# Designing a minibinder against an ArsR family transcriptional regulator

The target is an ArsR family transcriptional regulator from Alphaproteobacteria: MRQAVTQEELEEAAGMFAALADPARLKILLRLGPGEMSVSDLTDALGEKLTTVSARLKVLYGARLVGRMRRGKQVFYHLADDHVMALVASAVDHACEDH

The starting binder: PETVVERLRRLAKETNDELVIRSWMLARQADQEGVDDPRAEEIAERLLELHAQGDPANEREIRRLQRELRRIIREHRAQ

A model of the two together, with the target as the first chain:
């Protein structure tokens, strides 16, 4: 039997949902779905300022939705794991339902 | 040999196109959920062909196929 969810786990989960509650941050997660991207690649793809994209990545990183790795002189971001991809995919699929 | 899902992923990464990314996400979802309806793989392959052409005129057909693949996945969940 799985143990009950702790208060710390609930707070962490709530923080992840709060970080997702922004269309601009969701777009970053979508763009990272197929693979890692540098901040400059993301700014080019999104057509936004570097400082704006960096600030959004900070929120996503703090919420454990993305990870990062150094590759040479650049930092590349990626989705933290497949659970994040599944979460984003579910939300987008639900939002795109036909009636 | 690369699967259609892997091919869509590579194209999505190369183009960074939201429409391609959406097609890849749907195909991946069908694969992960074990959708065995042969229409799902046929649609994913057709989406790959249309995206590879890079023709904006294909957008209407691509969106139609995406809707159909979503419906197939939903039907699978309801079984």
């Amino acid at each position: 039997m799985r143990q009950a969810v702790t208060q710390e786990e609930l707070e962490e989960a709530a923080g992840m949902f709060a970080a997702l509650a922004d269309p601009a941050r969701l777009k970053i997660l979508l763009r990272l779905g197929p693979g890692e991207m540098s901040v400059s690649d993301l700014t080019d793809a999104l057509g936004e300022k570097l400082t704006t994209v960096s600030a959004r990545l900070k929120v996503l990183y703090g919420a454990r939705l993305v990870g990062r790795m150094r590759r040479g002189k650049q930092v590349f971001y990626h989705l933290a794991d497949d659970h994040v991809m599944a979460l984003v995919a579910s939300a987008v699929d639900h939002a795109c339902e036909d009636h | 040999p690369e699967t259609v899902v892997e091919r869509l992923r590579r194209l999505a990464k190369e183009t960074n196109d939201e429409l391609v990314i959406r097609s890849w996400m749907l195909a991946r979802q069908a694969d992960q959920e074990g959708v065995d309806d042969p229409r799902a793989e046929e649609i994913a392959e057709r989406l790959l062909e249309l995206h590879a052409q890079g023709d904006p005129a294909n957008e209407r057909e691509i969106r139609r196929l995406q809707r159909e693949l979503r419906r197939i996945i939903r039907e699978h969940r309801a079984q």

All structures and effects on binding here are computed predictions, not measurements.

## Trial 1: Arg22 to Ile, Arg67 to Lys, Glu75 to Ala

This trio is likely an improvement and becomes the working design. In the binder's helix 4, Lys67 rests against the target's Asp98, where arginine formed a salt bridge. Position 22 gives up a faint contact, and 75 has no steady one either way. The binder's Glu18 gains a salt bridge to the target's Lys27, which may contribute.

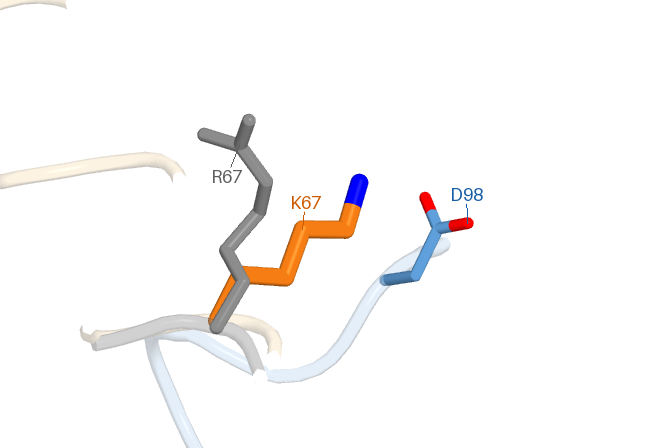
Arg67 to Lys beside Asp98, with the old side chain gray, the new one orange and the target blue. Each close-up shows one of several predicted models, with close polar atoms joined by dashes; the discussion ignores those that don't recur across predictions.

## Trial 2: Asn16 to Leu, Arg70 to Leu

According to the structural model, this pair sharply decreases binding. Leu16, in a binder loop, keeps the backbone hydrogen bond to the target's Arg31. Leu70 still touches the target's Asp93 but cannot pair with its charge as arginine did. That loss, along with Glu18's bridge to the target's Lys27, may explain the drop.

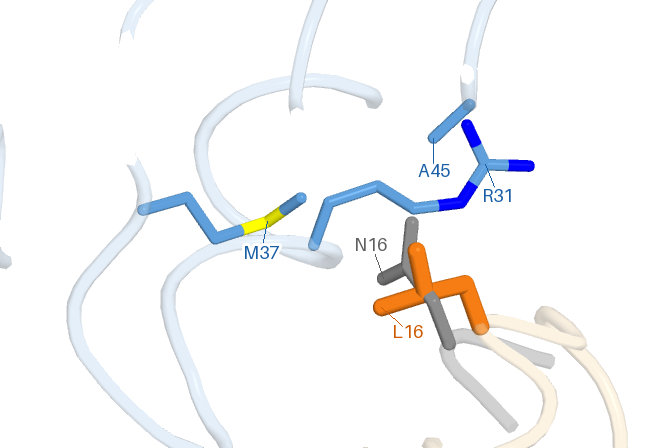
Asn16 to Leu near the target's Arg31, Met37 and Ala45.

## Trial 3: Arg9 to Val, Arg28 to Tyr, Arg70 to Lys

From what the model says, these substitutions likely diminish binding greatly, leaving no reliable pose. Arg9, in helix 1, donated a hydrogen bond to the backbone of the target's Pro34, which valine's side chain cannot do. Arg28 and Arg70 paired with the target's Asp82 and Asp93, so several anchors change at once.

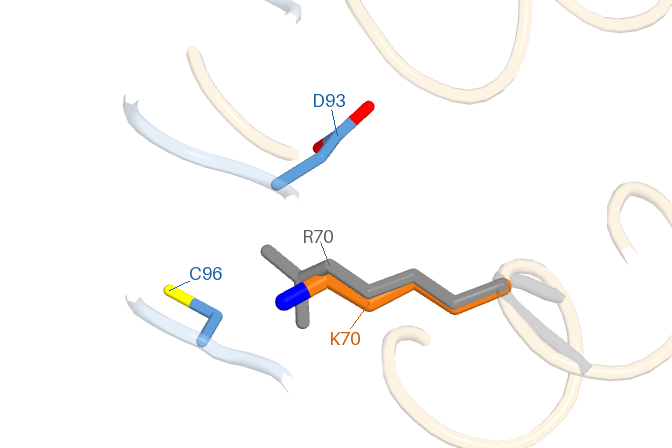
Arg70 to Lys, overlaid on the earlier pose, near the target's Asp93 and Cys96.

## Trial 4: Glu18 to Ile, Leu26 to Val, Arg28 to Asn, Arg70 to Lys

These four give what is likely a far poorer binder than the working design. Ile18 forfeits salt bridges to the target's Lys27 and Arg31, Asn28 loses the target's Asp82, and Val26 makes no steady contact. Lys70 keeps its salt bridge, so the lost charge pairs in helix 2 are plausible culprits.

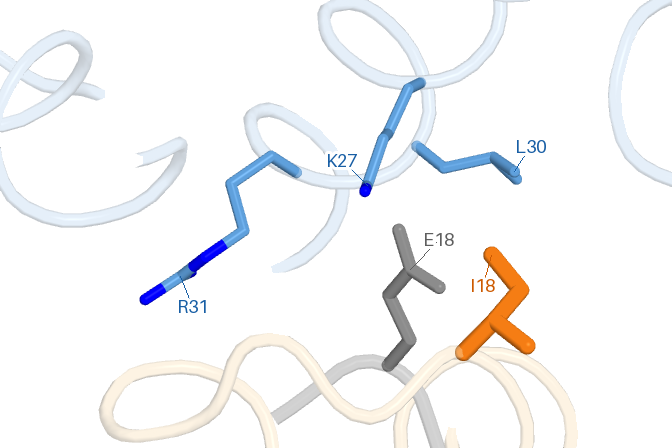
Glu18 to Ile near the target's Lys27, Leu30 and Arg31.

## Trial 5: Arg9 to Gln, Lys13 to Gly, Leu26 to Glu

With these changes, the binder is predicted to bind much worse. Gln9 preserves the hydrogen bond to the target's Pro34, while Gly13 only grazes that proline and may loosen helix 1. Glu26 puts a negative charge near the target's Asp93, probably causing repulsion.

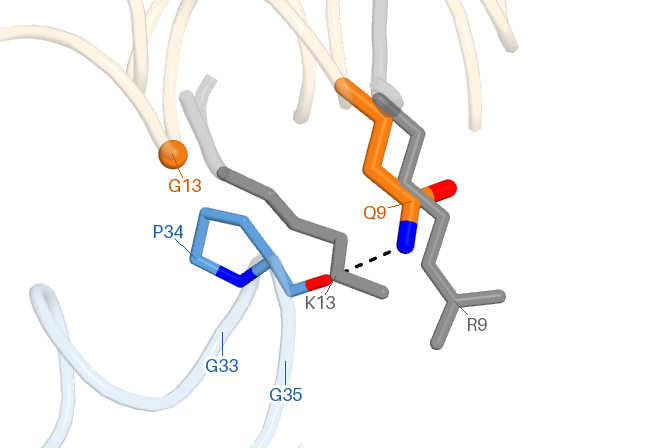
Arg9 to Gln and Lys13 to Gly beside the target's Gly33, Pro34 and Gly35.

## Trial 6: Lys13 to Ala, Trp24 to Tyr, Arg28 to Trp, Glu33 to Ala

This set is likely a step forward and becomes the working design. Trp28 trades a salt bridge to the target's Asp82 for packing across Asp82, Met85 and Ala86, a surface that seems to suit a broad ring. Tyr24 still covers the target's Pro34 and Met85, and the binder's Gln29 now reaches the target's Ala89. The new alanines offer little contact, though no substitution is tested alone.

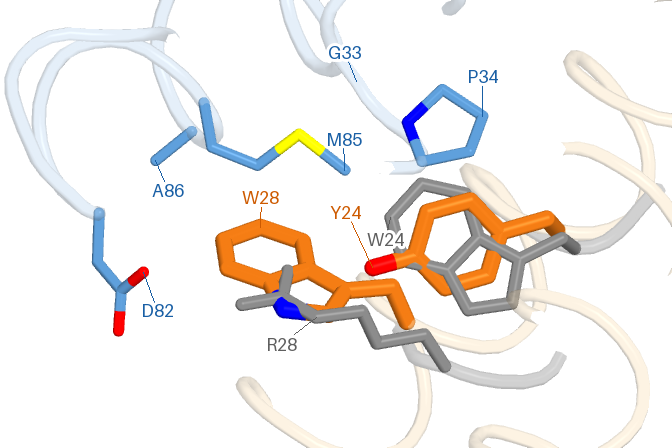
Trp24 to Tyr and Arg28 to Trp against the target's Pro34, Asp82, Met85 and Ala86.

## Trial 7: Ala12 to Lys, Asn16 to Asp

The structural model has this pair decreasing binding steeply, with no dependable pose. Ala12 sat against the target's Pro34, where lysine may be too large. Asp16 adds a charge where asparagine hydrogen-bonded to the target's Arg31, with uncertain effect.

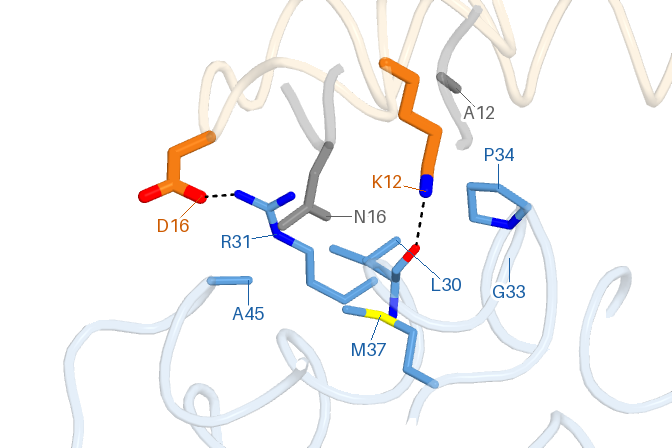
Ala12 to Lys and Asn16 to Asp near the target's Arg31 and Pro34.

## Trial 8: Ala12 to Asp, Ala13 to Tyr, Glu18 to Asp, Arg70 to His

Going by the model, these likely weaken binding severely, and no convincing complex emerges. Charge and bulk arrive beside the target's Pro34. The shorter Asp18 may fall short of the target's Lys27 and Arg31, and the mostly neutral His70 is a doubtful partner for its Asp93.

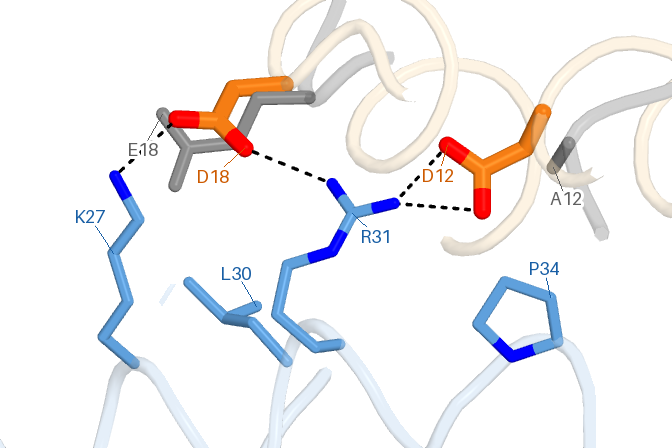
Glu18 to Asp and Ala12 to Asp near the target's Lys27, Arg31 and Pro34.

## Trial 9: Glu18 to Leu, Ile21 to Val, Tyr24 to Lys, Met25 to Gln

The result is likely a much weaker binder than the working design, and its placement is uncertain. Ile21, Tyr24 and Met25 together covered the target's Leu30, Pro34, Met85, Val88 and Ala89. Smaller or polar replacements probably serve this greasy patch poorly, and Leu18 cannot form salt bridges.

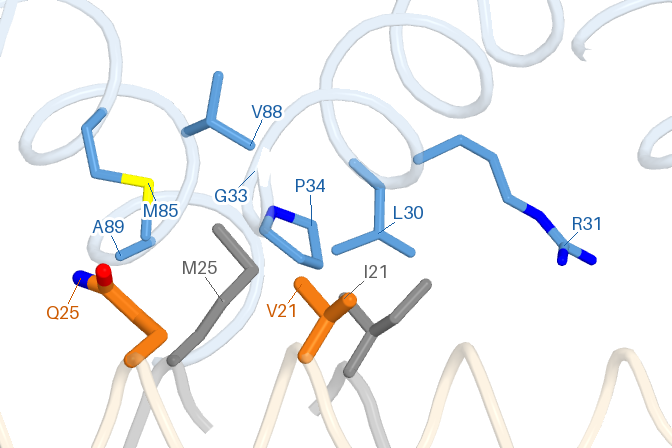
Met25 to Gln and Ile21 to Val, overlaid on the earlier pose, near the target's Leu30, Pro34, Met85 and Ala89.

## Trial 10: Ala12 to Ile, Lys67 to Tyr, Arg77 to Leu

Here the binder ends up binding far worse in the prediction, without a trustworthy pose. Ile12 may crowd the target's Pro34. Tyr67 removes the charge of Lys67, which by now bridges to the target's Asp98. Arg77 had no steady contact to lose.

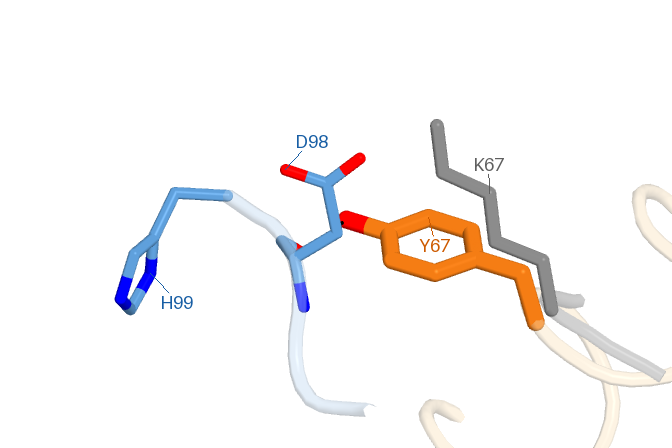
Lys67 to Tyr beside the target's Asp98 and His99.

## Trial 11: Val5 to Thr, Gln32 to Arg

This pair is likely an improvement and is carried forward. Gln32 had no steady partner, but the longer, positive arginine reaches from helix 2 to form a salt bridge with the target's Asp82. Position 5 stays clear of the target, making the bridge the more plausible cause.

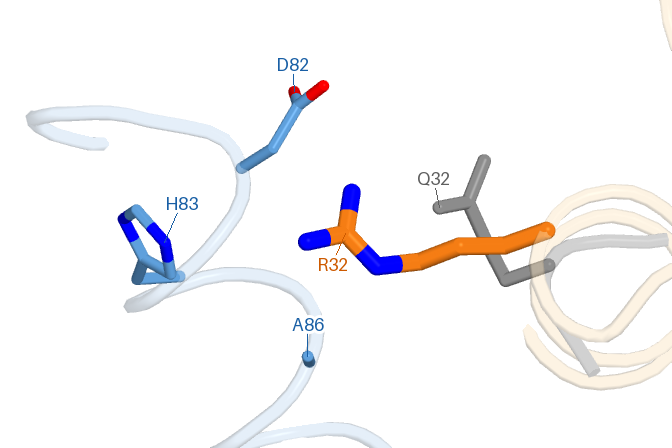
Gln32 to Arg near the target's Asp82, His83 and Ala86.

## Trial 12: Asn16 to Pro, Ile21 to Ala, Trp28 to Arg

According to the model, these decrease binding drastically, and the binder finds no reliable position. Ala21 removes most of a side chain that lay on the target's Leu30, Arg31 and Pro34. Arg28 gives up the ring covering the target's Met85 and Ala86, and proline may distort the binder's loop.

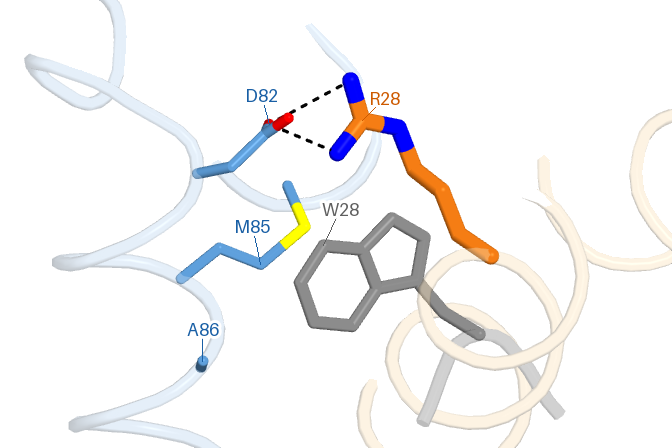
Trp28 to Arg beside the target's Asp82, Met85 and Ala86.

## Trial 13: Ala13 to Asp, Ile21 to Val, Arg70 to Lys

The model suggests this trio likely diminishes binding a great deal, with no credible pose. Val21 has one carbon fewer to offer the target's Leu30 and Pro34, and Asp13 brings charge near that proline. Lys70 keeps its charge but shortens its reach. Any of them could contribute.

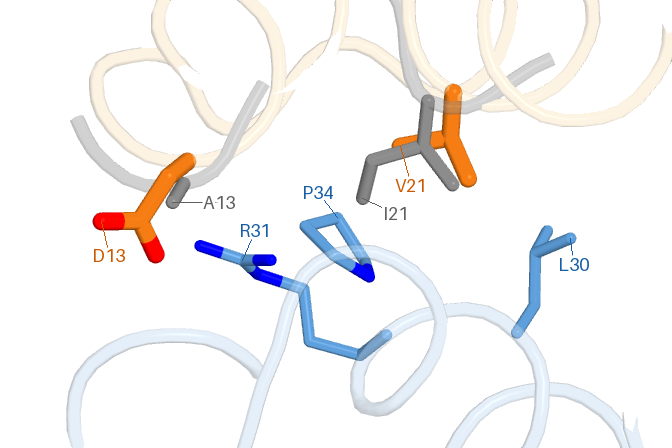
Ile21 to Val and Ala13 to Asp near the target's Leu30, Arg31 and Pro34.

## Trial 14: Tyr24 to Leu, Met25 to Ile

This variant is likely far poorer at binding than the working design. Leu24 keeps the target's Pro34 but loses Met85. Met25 spanned the target's Leu30, Met85, Val88 and Ala89, while the branched isoleucine reaches only Ala89. Both replacements are hydrophobic, so shape and reach appear to matter too.

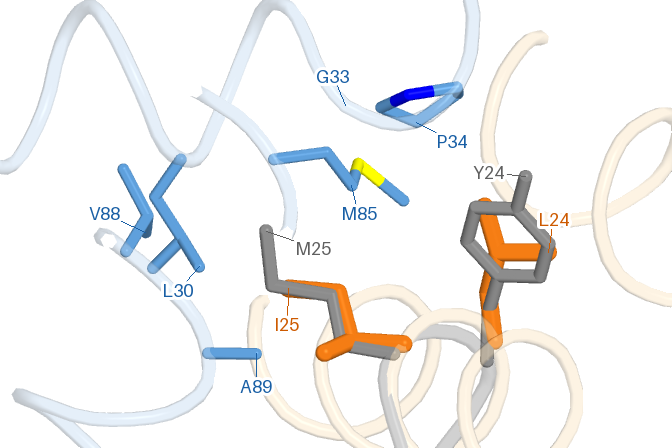
Met25 to Ile and Tyr24 to Leu against the target's Leu30, Pro34, Met85, Val88 and Ala89.

## Trial 15: Ile22 to Ser, Gln29 to Val

With this pair, predicted binding ends up much worse. Ser22 loses a faint touch on the target's Val92, Val29 only brushes its Ala89, and the binder's Ile21 slips off the target's Leu30. Both new residues are poorer helix formers, which might unsettle helix 2.

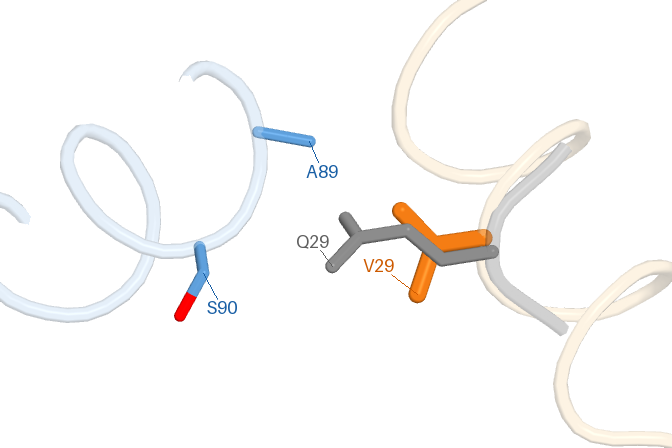
Gln29 to Val beside the target's Ala89 and Ser90.

## Trial 16: Asn16 to Gly, Ile73 to Leu

These two are likely an improvement and enter the working design. The contacts do not explain why. Gly16 gives up hydrogen bonds to the target's Arg31, the binder's Glu18 loses its bridge to that residue, and position 73 has no steady contact. Glycine may relax the loop, or leucine may suit helix 4.

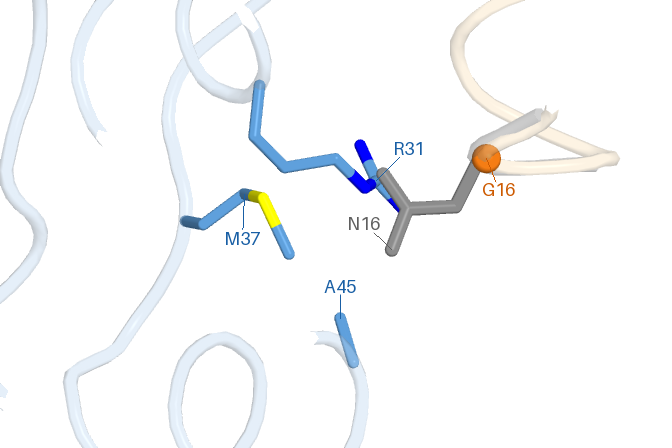
Asn16 to Gly near the target's Arg31, Met37 and Ala45.

## Trial 17: Gln29 to Leu, Arg32 to Lys

In the structural model, this pair decreases binding. Leu29 still lies on the target's Ala89 but cannot make the hydrogen bond that Gln29 now has with its Ser90. Lys32 bridges to the target's Asp82, which Arg32 has come to touch only lightly, but this apparently fails to compensate.

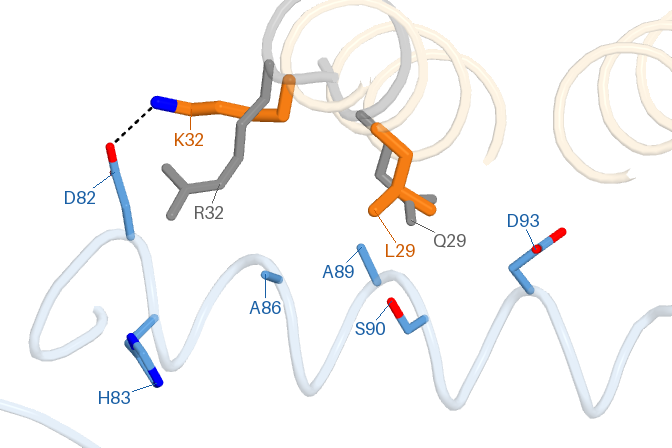
Gln29 to Leu and Arg32 to Lys near the target's Asp82, Ala89 and Ser90.

## Trial 18: Tyr24 to Trp, Gln29 to Arg

From what the model says, these substitutions likely diminish binding. Trp24 adds contact with the target's Gly33, and Arg29 swaps the hydrogen bond to the target's Ser90 for a salt bridge to Asp93. Meanwhile the binder's Glu18, Met25 and Lys67 lose contacts, suggesting that the larger side chains disturb the fit.

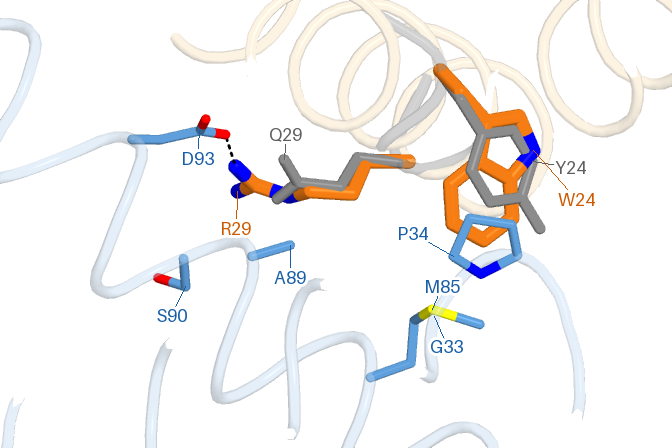
Tyr24 to Trp and Gln29 to Arg near the target's Gly33, Pro34, Ser90 and Asp93.

## The final design

The best design comes from trial 16 and also carries the substitutions of trials 1, 6 and 11. It is predicted to bind far better than the start, with a confidently modelled interface.

Its sequence: PETVTERLRRLAAETGDELVIISYMLAWQADRAGVDDPRAEEIAERLLELHAQGDPANEREIRRLQKELRRILRAHRAQ

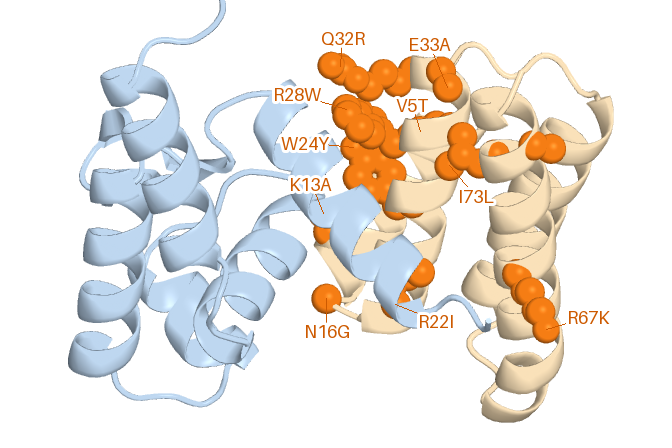
The final complex, with the target pale blue, the binder pale orange and the changed side chains as orange spheres.

## What this target wants

The predictions favor a hydrophobic center on the binder's helix 2: Ile21, Tyr24, the long, flexible Met25 and a broad Trp28, together covering the target's Leu30, Pro34, Met85, Ala86 and Ala89. In helix 1, they favor a small Ala12 against the target's Pro34 and a donor such as Arg9 for its backbone.

Around that center, they favor matched polar partners. The binder's Glu18 meets the target's Lys27, and Gln29 meets its Ser90. In helix 4, Arg70, Arg74 and Lys67 pair with the target's Asp93, Glu97 and Asp98. Bonds to the target's Arg31 appear dispensable.

The predictions disfavor shrinking the central side chains or making them polar, adding bulk or charge at binder position 12, replacing Arg70, and placing an acid near the target's Asp93. Since every trial combines substitutions, each preference is an inference.